The target is a DUF4430 domain-containing protein from Methanothrix, or possibly one domain of it. The site is a surface of strands and loops with helices nearby, and the starting design is a 65-residue minibinder with two helices. All structures and effects here come from computation, not experiment.

Target: MIFNRKSKDGRVKAEVYINYGDENESVNGQKRIKKAEVLINPGMSVLEILKMVSNIEYTPDESATGHMGSMITAIDGFKNDLTHFWLYYLREEDDGGWRLPMETPDSVLIKKNIMIAWRYHDLQEKGPGAAGNQVFGPFYSKECIARVKRCNRQF

Starting binder: NEKLEEIIEALENASEFLENTYDFFKEYISDDDDDDDEDEEAFREFLRALAKHLLRPVYWLIKQL

A model of the two together, with the target as the first chain:
């Protein structure tokens, strides 16, 4: 994949990966990972981009009473529950791996080419597979784990 | 009390996932290469972000009490 070019019209490319988890059936005849690419105007939020490529449920913004932001509660019918929930990860051009942002998806504005990975985590998995596979999005890479000492944002 | 039990279970699951994540990655952080400050801060940042996201559903449940 090539991350280092803007489109001719000033729009940016967002590559979105949605990993429904190791235990779930394929969605729409795909394996457990869906990939979509969209061209967006700079300044679109991660949440808005997810809406373009999937069916979502999310909590309302509570800015009037607190500073929680929006939380995804379902993507394509896969709902959060006591043992499963959605996280998203970002990877920009020249990043060595995936980053888990502190911010909620409605607060992160995309201004340049980016990869966005959503992962349906099973909180009850134990051992290296549970954390390693699920933290690095749809493309688990042993190279990313081997570079953990040098990746300051992907851990 | 059903709501409270649900809150407790959600908190226990989040805590266990955080512990499993820490245990999995501490081996790579505690590897004997002596360049620890940058890696330790990055790991701390990751765990902080993970904890914040994991606790958000718990906070929503608590607010409904």
């Amino acid at each position: 994949m090539i991350f280092n070019r803007k489109s001719k019209d000033g729009r940016v490319k967002a590559e979105v990966y949605i990993n429904y988890g190791d235990e779930n059936e394929s969605v729409n005849g795909q394996k457990r990972i869906k990939k979509a690419e969209v061209l967006i105007n700079p300044g679109m939020s991660v949440l808005e981009i997810l809406k373009m490529v999937s069916n979502i449920e999310y909590t309302p913004d509570e800015s009037a009473t607190g500073h929680m932001g929006s939380m995804i509660t379902a993507i394509d019918g896969f709902k959060n529950d006591l043992t499963h929930f959605w996280l998203y990860y970002l990877r920009e051009e020249d990043d060595g791996g995936w980053r888990l942002p502190m911010e909620t998806p409605d607060s992160v504005l995309i201004k340049k080419n980016i990869m966005i990975a959503w992962r349906y985590h099973d909180l009850q998995e134990k051992g290296p597979g549970a954390a390693g596979n699920q933290v690095f999005g749809p493309f688990y890479s042993k190279e990313c784990i081997a570079r953990v000492k040098r990746c300051n944002r992907q851990f | 009390n059903e709501k409270l039990e649900e809150i407790i279970e959600a908190l226990e699951n989040a805590s266990e996932f955080l512990e499993n994540t820490y245990d999995f990655f501490k081996e790579y952080i505690s590897d004997d290469d002596d360049d620890d400050d940058e890696d330790e801060e990055a790991f701390r940042e990751f765990l902080r972000a993970l904890a914040k996201h994991l606790l958000r559903p718990v906070y929503w449940l608590i607010k409904q009490l």

Swaps are always in the binder, and each step is compared with the working design, the best so far.

## Step 1: positions 17, 43, 46, 50

For F17S+F43L+F46Y+L50R, predicted binding is much lower, and no reliable pose emerges. Binder Phe17 originally rests on target Leu123, while binder Phe46 and Leu50 cover target Leu100. Shrinking one ring and putting a charge against leucine are both plausible costs.

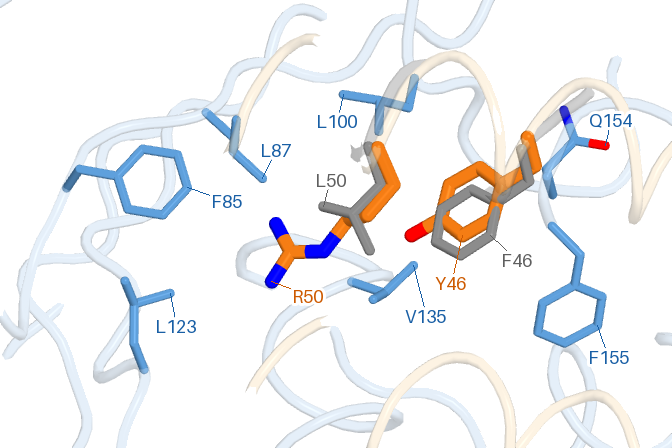
F46Y and L50R overlaid on the earlier pose near target Leu100 and Val135, with old side chains gray, new ones orange and target residues blue. Only one of the repeated predictions is pictured each time, with dashes for its possible hydrogen bonds; a bond that most other predictions lack is treated as absent in the text.

## Step 2: positions 16, 25, 42, 49

E16D+F25Y+A42S+A49K leaves an about equally good binder in the model, so the starting design stays. Binder Lys49 keeps alanine's packing on target Leu100 and Met102 and adds a hydrogen bond to the Leu100 backbone. That may offset positions 25 and 42 losing target Phe136 and Asn152.

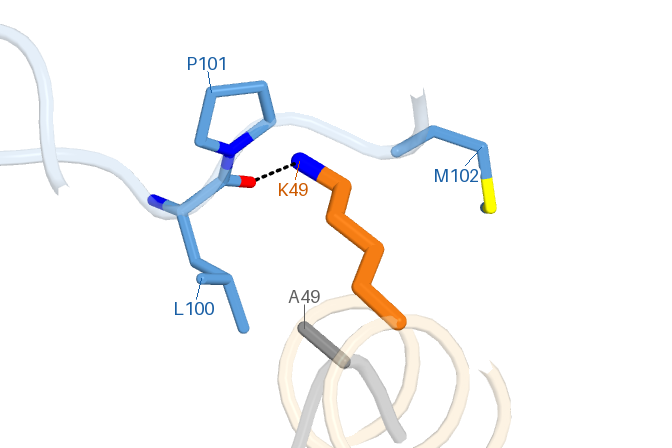
A49K beside target Leu100, Pro101 and Met102.

## Step 3: positions 9, 17, 42, 46

Engineered into the working design, E9K+F17L+A42P+F46E greatly loosens predicted binding, leaving the placement uncertain. Binder Glu46 puts a charge where phenylalanine meets the greasy target Leu100 and Val135, and Pro42 may disturb the second helix.

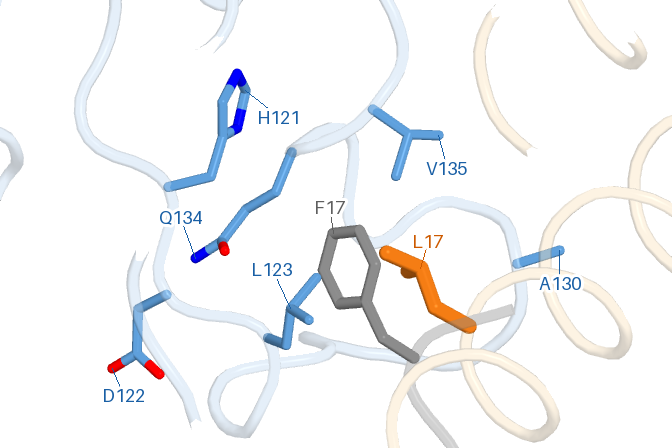
F17L near target His121, Asp122 and Leu123.

## Step 4: positions 13, 28, 29, 54

Taken alone, N13L+Y28L+I29L+L54F is expected to bind far less tightly, with no dependable model of the complex. Leucine cannot reproduce binder Asn13's hydrogen bond to the target Leu82 backbone, and a ring at 54 might crowd target Phe85.

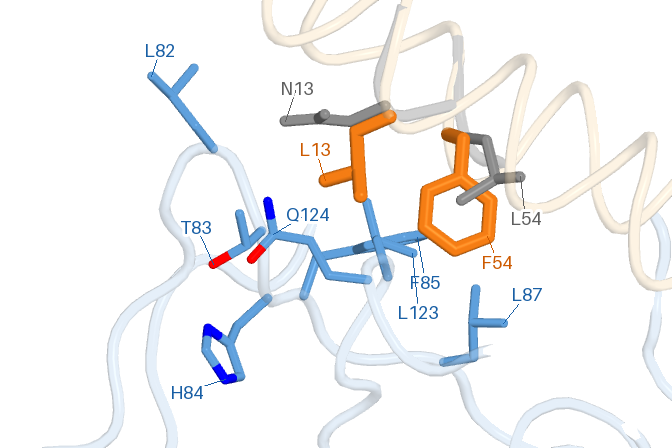
N13L and L54F superimposed on the earlier pose near target Leu82 and Phe85.

## Step 5: positions 9, 24, 28, 54

Set against the working design, E9R+F24H+Y28S+L54V has inferior predicted binding. Binder His24 keeps target Pro128 and picks up Phe136, but loses Ala131, Gly132 and Ile145. Binder Ser28 also lets go of Ile145, while positions 9 and 54 keep their partners. Uncovering that hydrophobic isoleucine may be the cost.

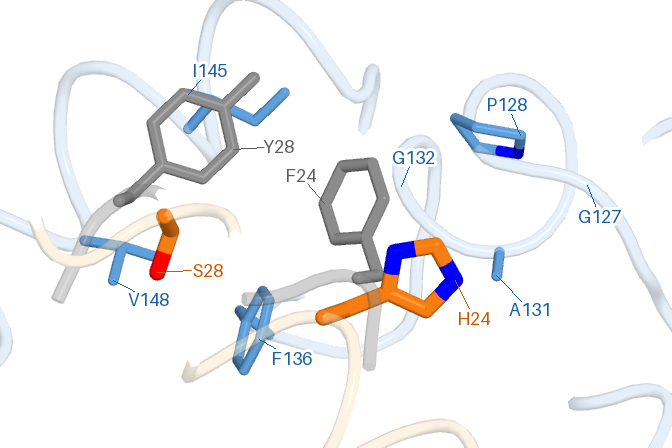
F24H and Y28S around target Pro128, Phe136 and Ile145.

## Step 6: positions 17, 39, 46, 52

For F17L+D39E+F46I+K52A, computed binding is far lower, and the binder cannot be placed reliably. The swaps remove the rings lying on target Leu123 and Leu100 and shorten the lysine lying along target Met102, so lost packing is a reasonable guess.

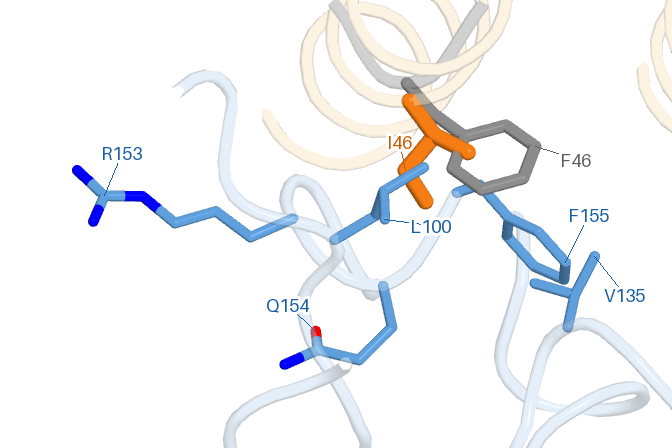
F46I laid onto the earlier pose near target Leu100 and Val135.

## Step 7: positions 9, 20, 21, 63

E9W+N20D+T21I+K63Y leaves a much weaker predicted binder, without a trustworthy pose. Binder Asn20 hydrogen-bonds to the target Glu125 backbone, and aspartate trades its donor group for a negative charge. Tyrosine also cannot replace binder Lys63's salt bridge to target Glu62.

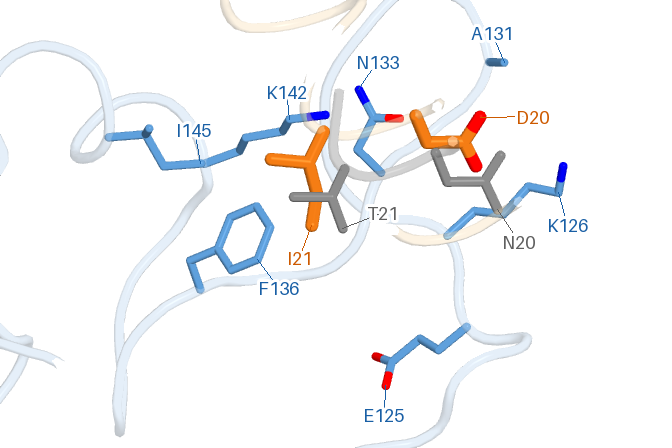
T21I and N20D near target Glu125, Lys126 and Ala131.

## Step 8: positions 25, 46, 48, 53

Introducing F25Y+F46L+R48G+H53E sharply loosens modelled binding, and the docking becomes uncertain. Binder His53 sits against target Leu87 and Leu100 and hydrogen-bonds to the Pro101 backbone. Glutamate seems poorly suited to that job, though Gly48 could also destabilize the helix.

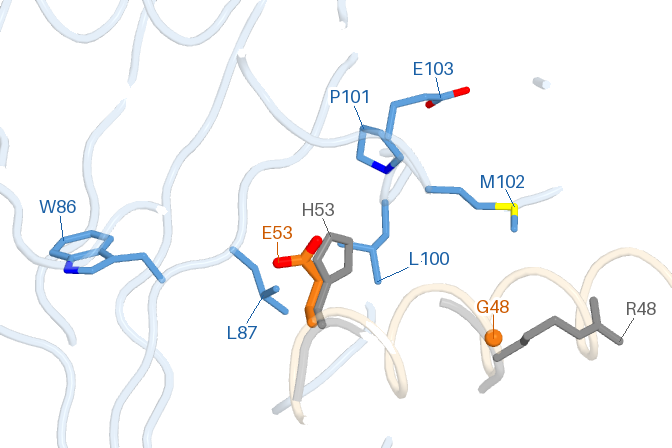
H53E and R48G near target Leu87, Leu100, Pro101 and Met102.

## Step 9: positions 10, 24, 31, 57

A10I+F24Y+D31E+P57L is predicted to bind far more tightly, and becomes the working design. Binder Ile10 packs against target Leu82, which alanine only grazes. Binder Leu57 meets target Asn80 and Phe85 instead of proline's partner, Met71. Binder Tyr24 keeps target Pro128 but loses Ile145, and Glu31 has no steady partner.

The binder repositions, bringing its Phe17 onto target Asp122 and its Trp60 onto target Thr73, while its Arg56 hydrogen-bonds to the target Met102 backbone. Fuller hydrophobic packing and a helix freed of proline could both help, but no swap is isolated.

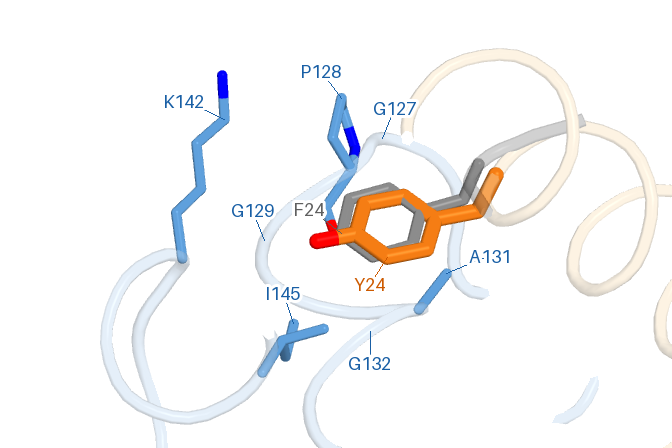
F24Y beside target Pro128, Ala131 and Gly132.

## Step 10: positions 10, 29, 36, 38

Compared with the new working design, I10Q+I29L+D36E+E38Y is inferior in predicted binding. Binder Gln10 still touches target Leu82, but a polar amide is probably a poorer match for leucine. Binder Tyr38 only brushes target Asn152. The pose moves, and binder Phe17 and Tyr24 lose target Asp122 and Pro128, respectively.

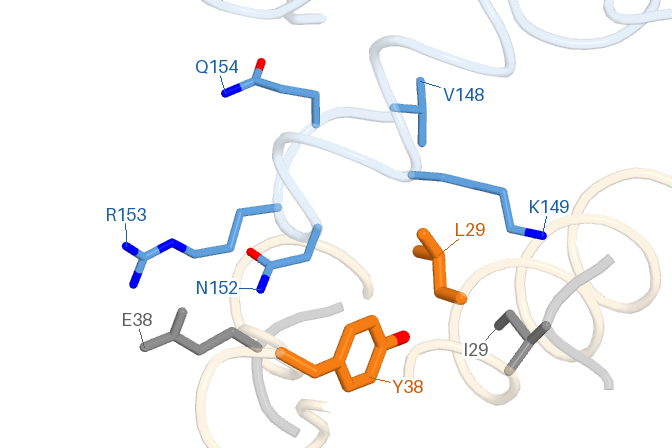
I29L and E38Y near target Lys149, Asn152 and Arg153.

## Step 11: positions 17, 38, 43, 48

For F17N+E38R+F43L+R48L, expected binding is lower. Binder Phe17 spans target Phe85, His121, Asp122 and Leu123, whereas asparagine keeps only Leu123, adding a hydrogen bond to its backbone. Binder Arg38 also lands near the like charge of target Arg153. Lost ring packing and repulsion may both contribute.

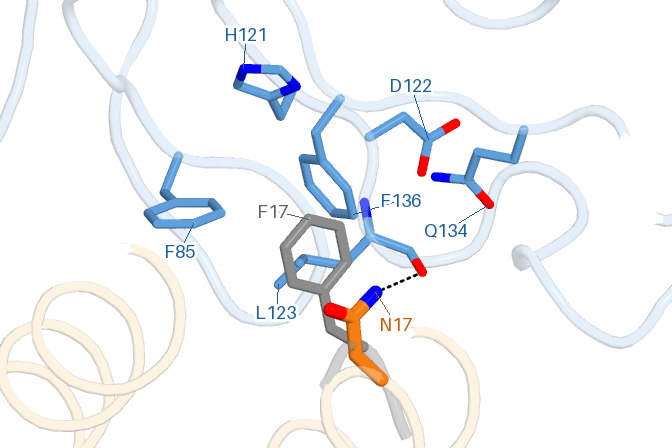
F17N among target Phe85, His121, Asp122 and Leu123.

## Step 12: positions 24, 34, 39, 52

Y24L+D34T+D39E+K52Q leaves a roughly equal binder by prediction and is not kept. Binder Leu24 holds target Pro128 while giving up Ala131 and Gly132, and binder Gln52 lies on target Met102 as lysine does. Apparently neither the ring at 24 nor the charge at 52 is essential.

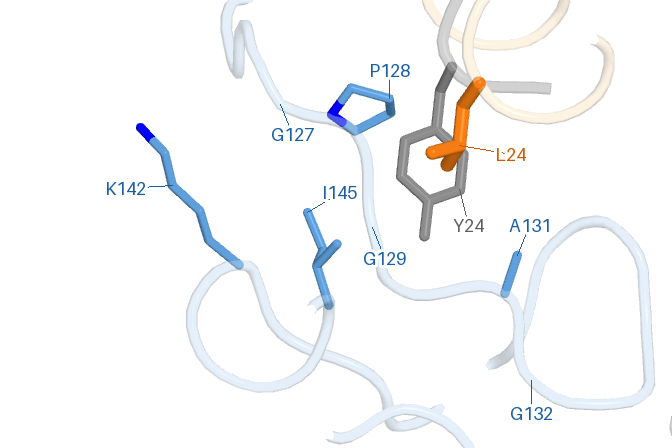
Y24L near target Pro128, Ala131 and Gly132.

## Step 13: positions 24, 39, 43, 46

Built into the working design, Y24F+D39G+F43V+F46Y roughly preserves computed binding and is set aside. In a shifted pose, binder Phe24 stays on target Pro128. Binder Tyr46 keeps target Leu100 and trades Val135 for Tyr89 and Pro138. Tyrosine is tolerated here, which suggests step 1's loss owes more to its other swaps.

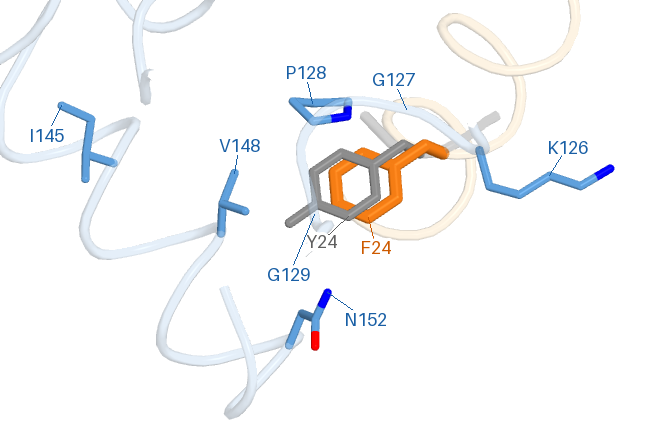
Y24F near target Pro128, Gly129 and Val148.

## Step 14: positions 24, 25, 57, 60

Y24W+F25M+L57N+W60Y may well bind about as tightly in the model, so the working design stands. Binder Trp24 covers target Pro128 and Ile145, while Met25 loses target Val135. Binder Asn57 stays on target Phe85 and hydrogen-bonds to Asn80, perhaps compensating for binder Tyr60 not reaching Asn80 as tryptophan does.

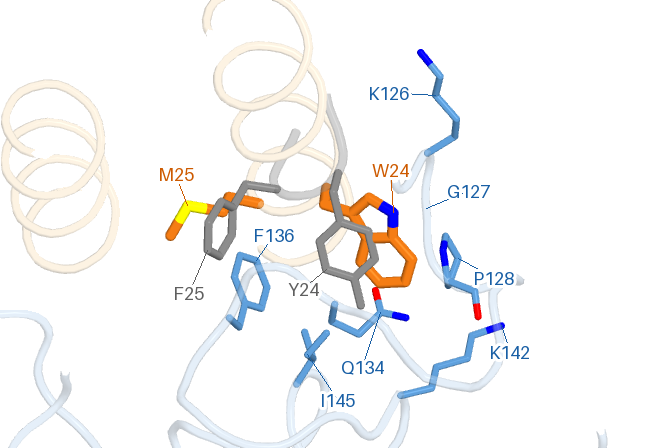
Y24W and F25M near target Pro128, Phe136 and Ile145.

## Step 15: positions 9, 17, 38, 56

Against the working design, predicted binding of E9R+F17L+E38P+R56P is far inferior. Binder Leu17 keeps target Phe85 and Leu123 but loses His121 and Asp122. Binder Pro56 forfeits arginine's hydrogen bond to the target Met102 backbone and may kink the helix. The binder shifts toward target Phe136 and loses contact with Pro128.

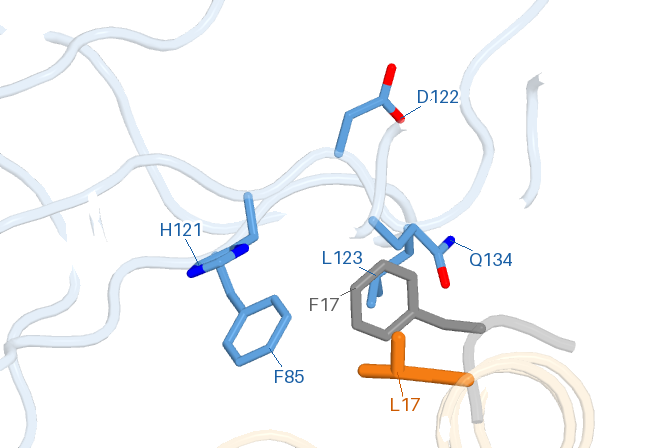
F17L beside target Phe85, His121 and Leu123.

## Step 16: positions 21, 32, 34, 39

For T21K+D32A+D34I+D39T, predicted binding is higher, and these swaps are kept. None of the old side chains has a steady partner. Binder Lys21 now forms a salt bridge with target Glu125 and a hydrogen bond to the Gly127 backbone. Binder Ile34 packs against target Lys149, which also hydrogen-bonds to binder Ala32's backbone, while Thr39 stays uninvolved. The pose adjusts too, so the gain may be shared.

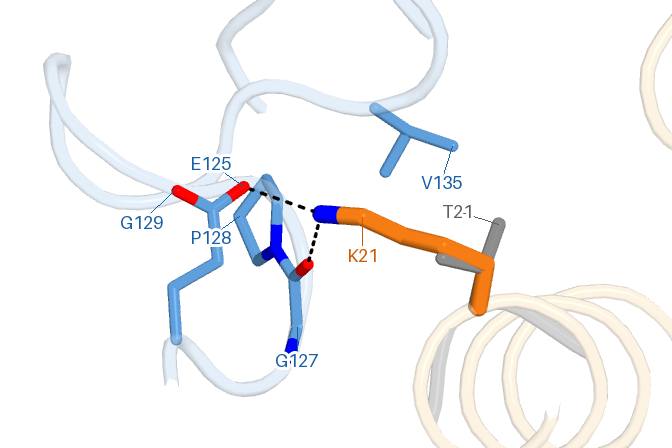
T21K beside target Glu125 and Gly127.

## What this target wants

The best design overall carries A10I+F24Y+D31E+P57L and T21K+D32A+D34I+D39T. It is predicted to bind far better than the start, with a confidently modelled interface.

Final binder: NEKLEEIIEILENASEFLENKYDYFKEYISEADIDDDETEEAFREFLRALAKHLLRLVYWLIKQL

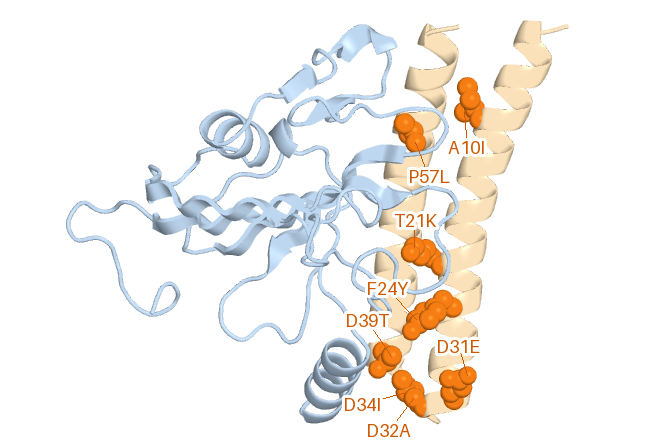
The final complex, with the target pale blue, the binder pale orange and side chains changed from the start as orange spheres.

Since swaps always come in groups, position-level lessons are inferences. On the binder's first helix, the predictions favor a hydrophobic side chain at 10 against target Leu82, and Phe17 against target Phe85 and Leu123. Every variant replacing that phenylalanine fares worse. The favored design also has binder Asn13 and Asn20 bonding to target backbone, Lys21 pairing with target Glu125, and Tyr28 covering target Ile145. Position 24 accepts Tyr, Phe, Trp or Leu against target Pro128. In the connecting loop, isoleucine at 34 appears to suit the long side chain of target Lys149.

On the second helix, the predictions favor an aromatic at 46 over target Leu100, with His53 and Arg56 bonding to the backbone of target Pro101 and Met102. Leucine or asparagine serves at 57 beside target Asn80 and Phe85, and tryptophan or tyrosine at 60 over target Met71 and Thr73.

They disfavor variants that introduce helix prolines, put charges at 46, 50 or 53 against target Leu100, bring arginine near target Arg153, or remove side chains that bond to the target backbone.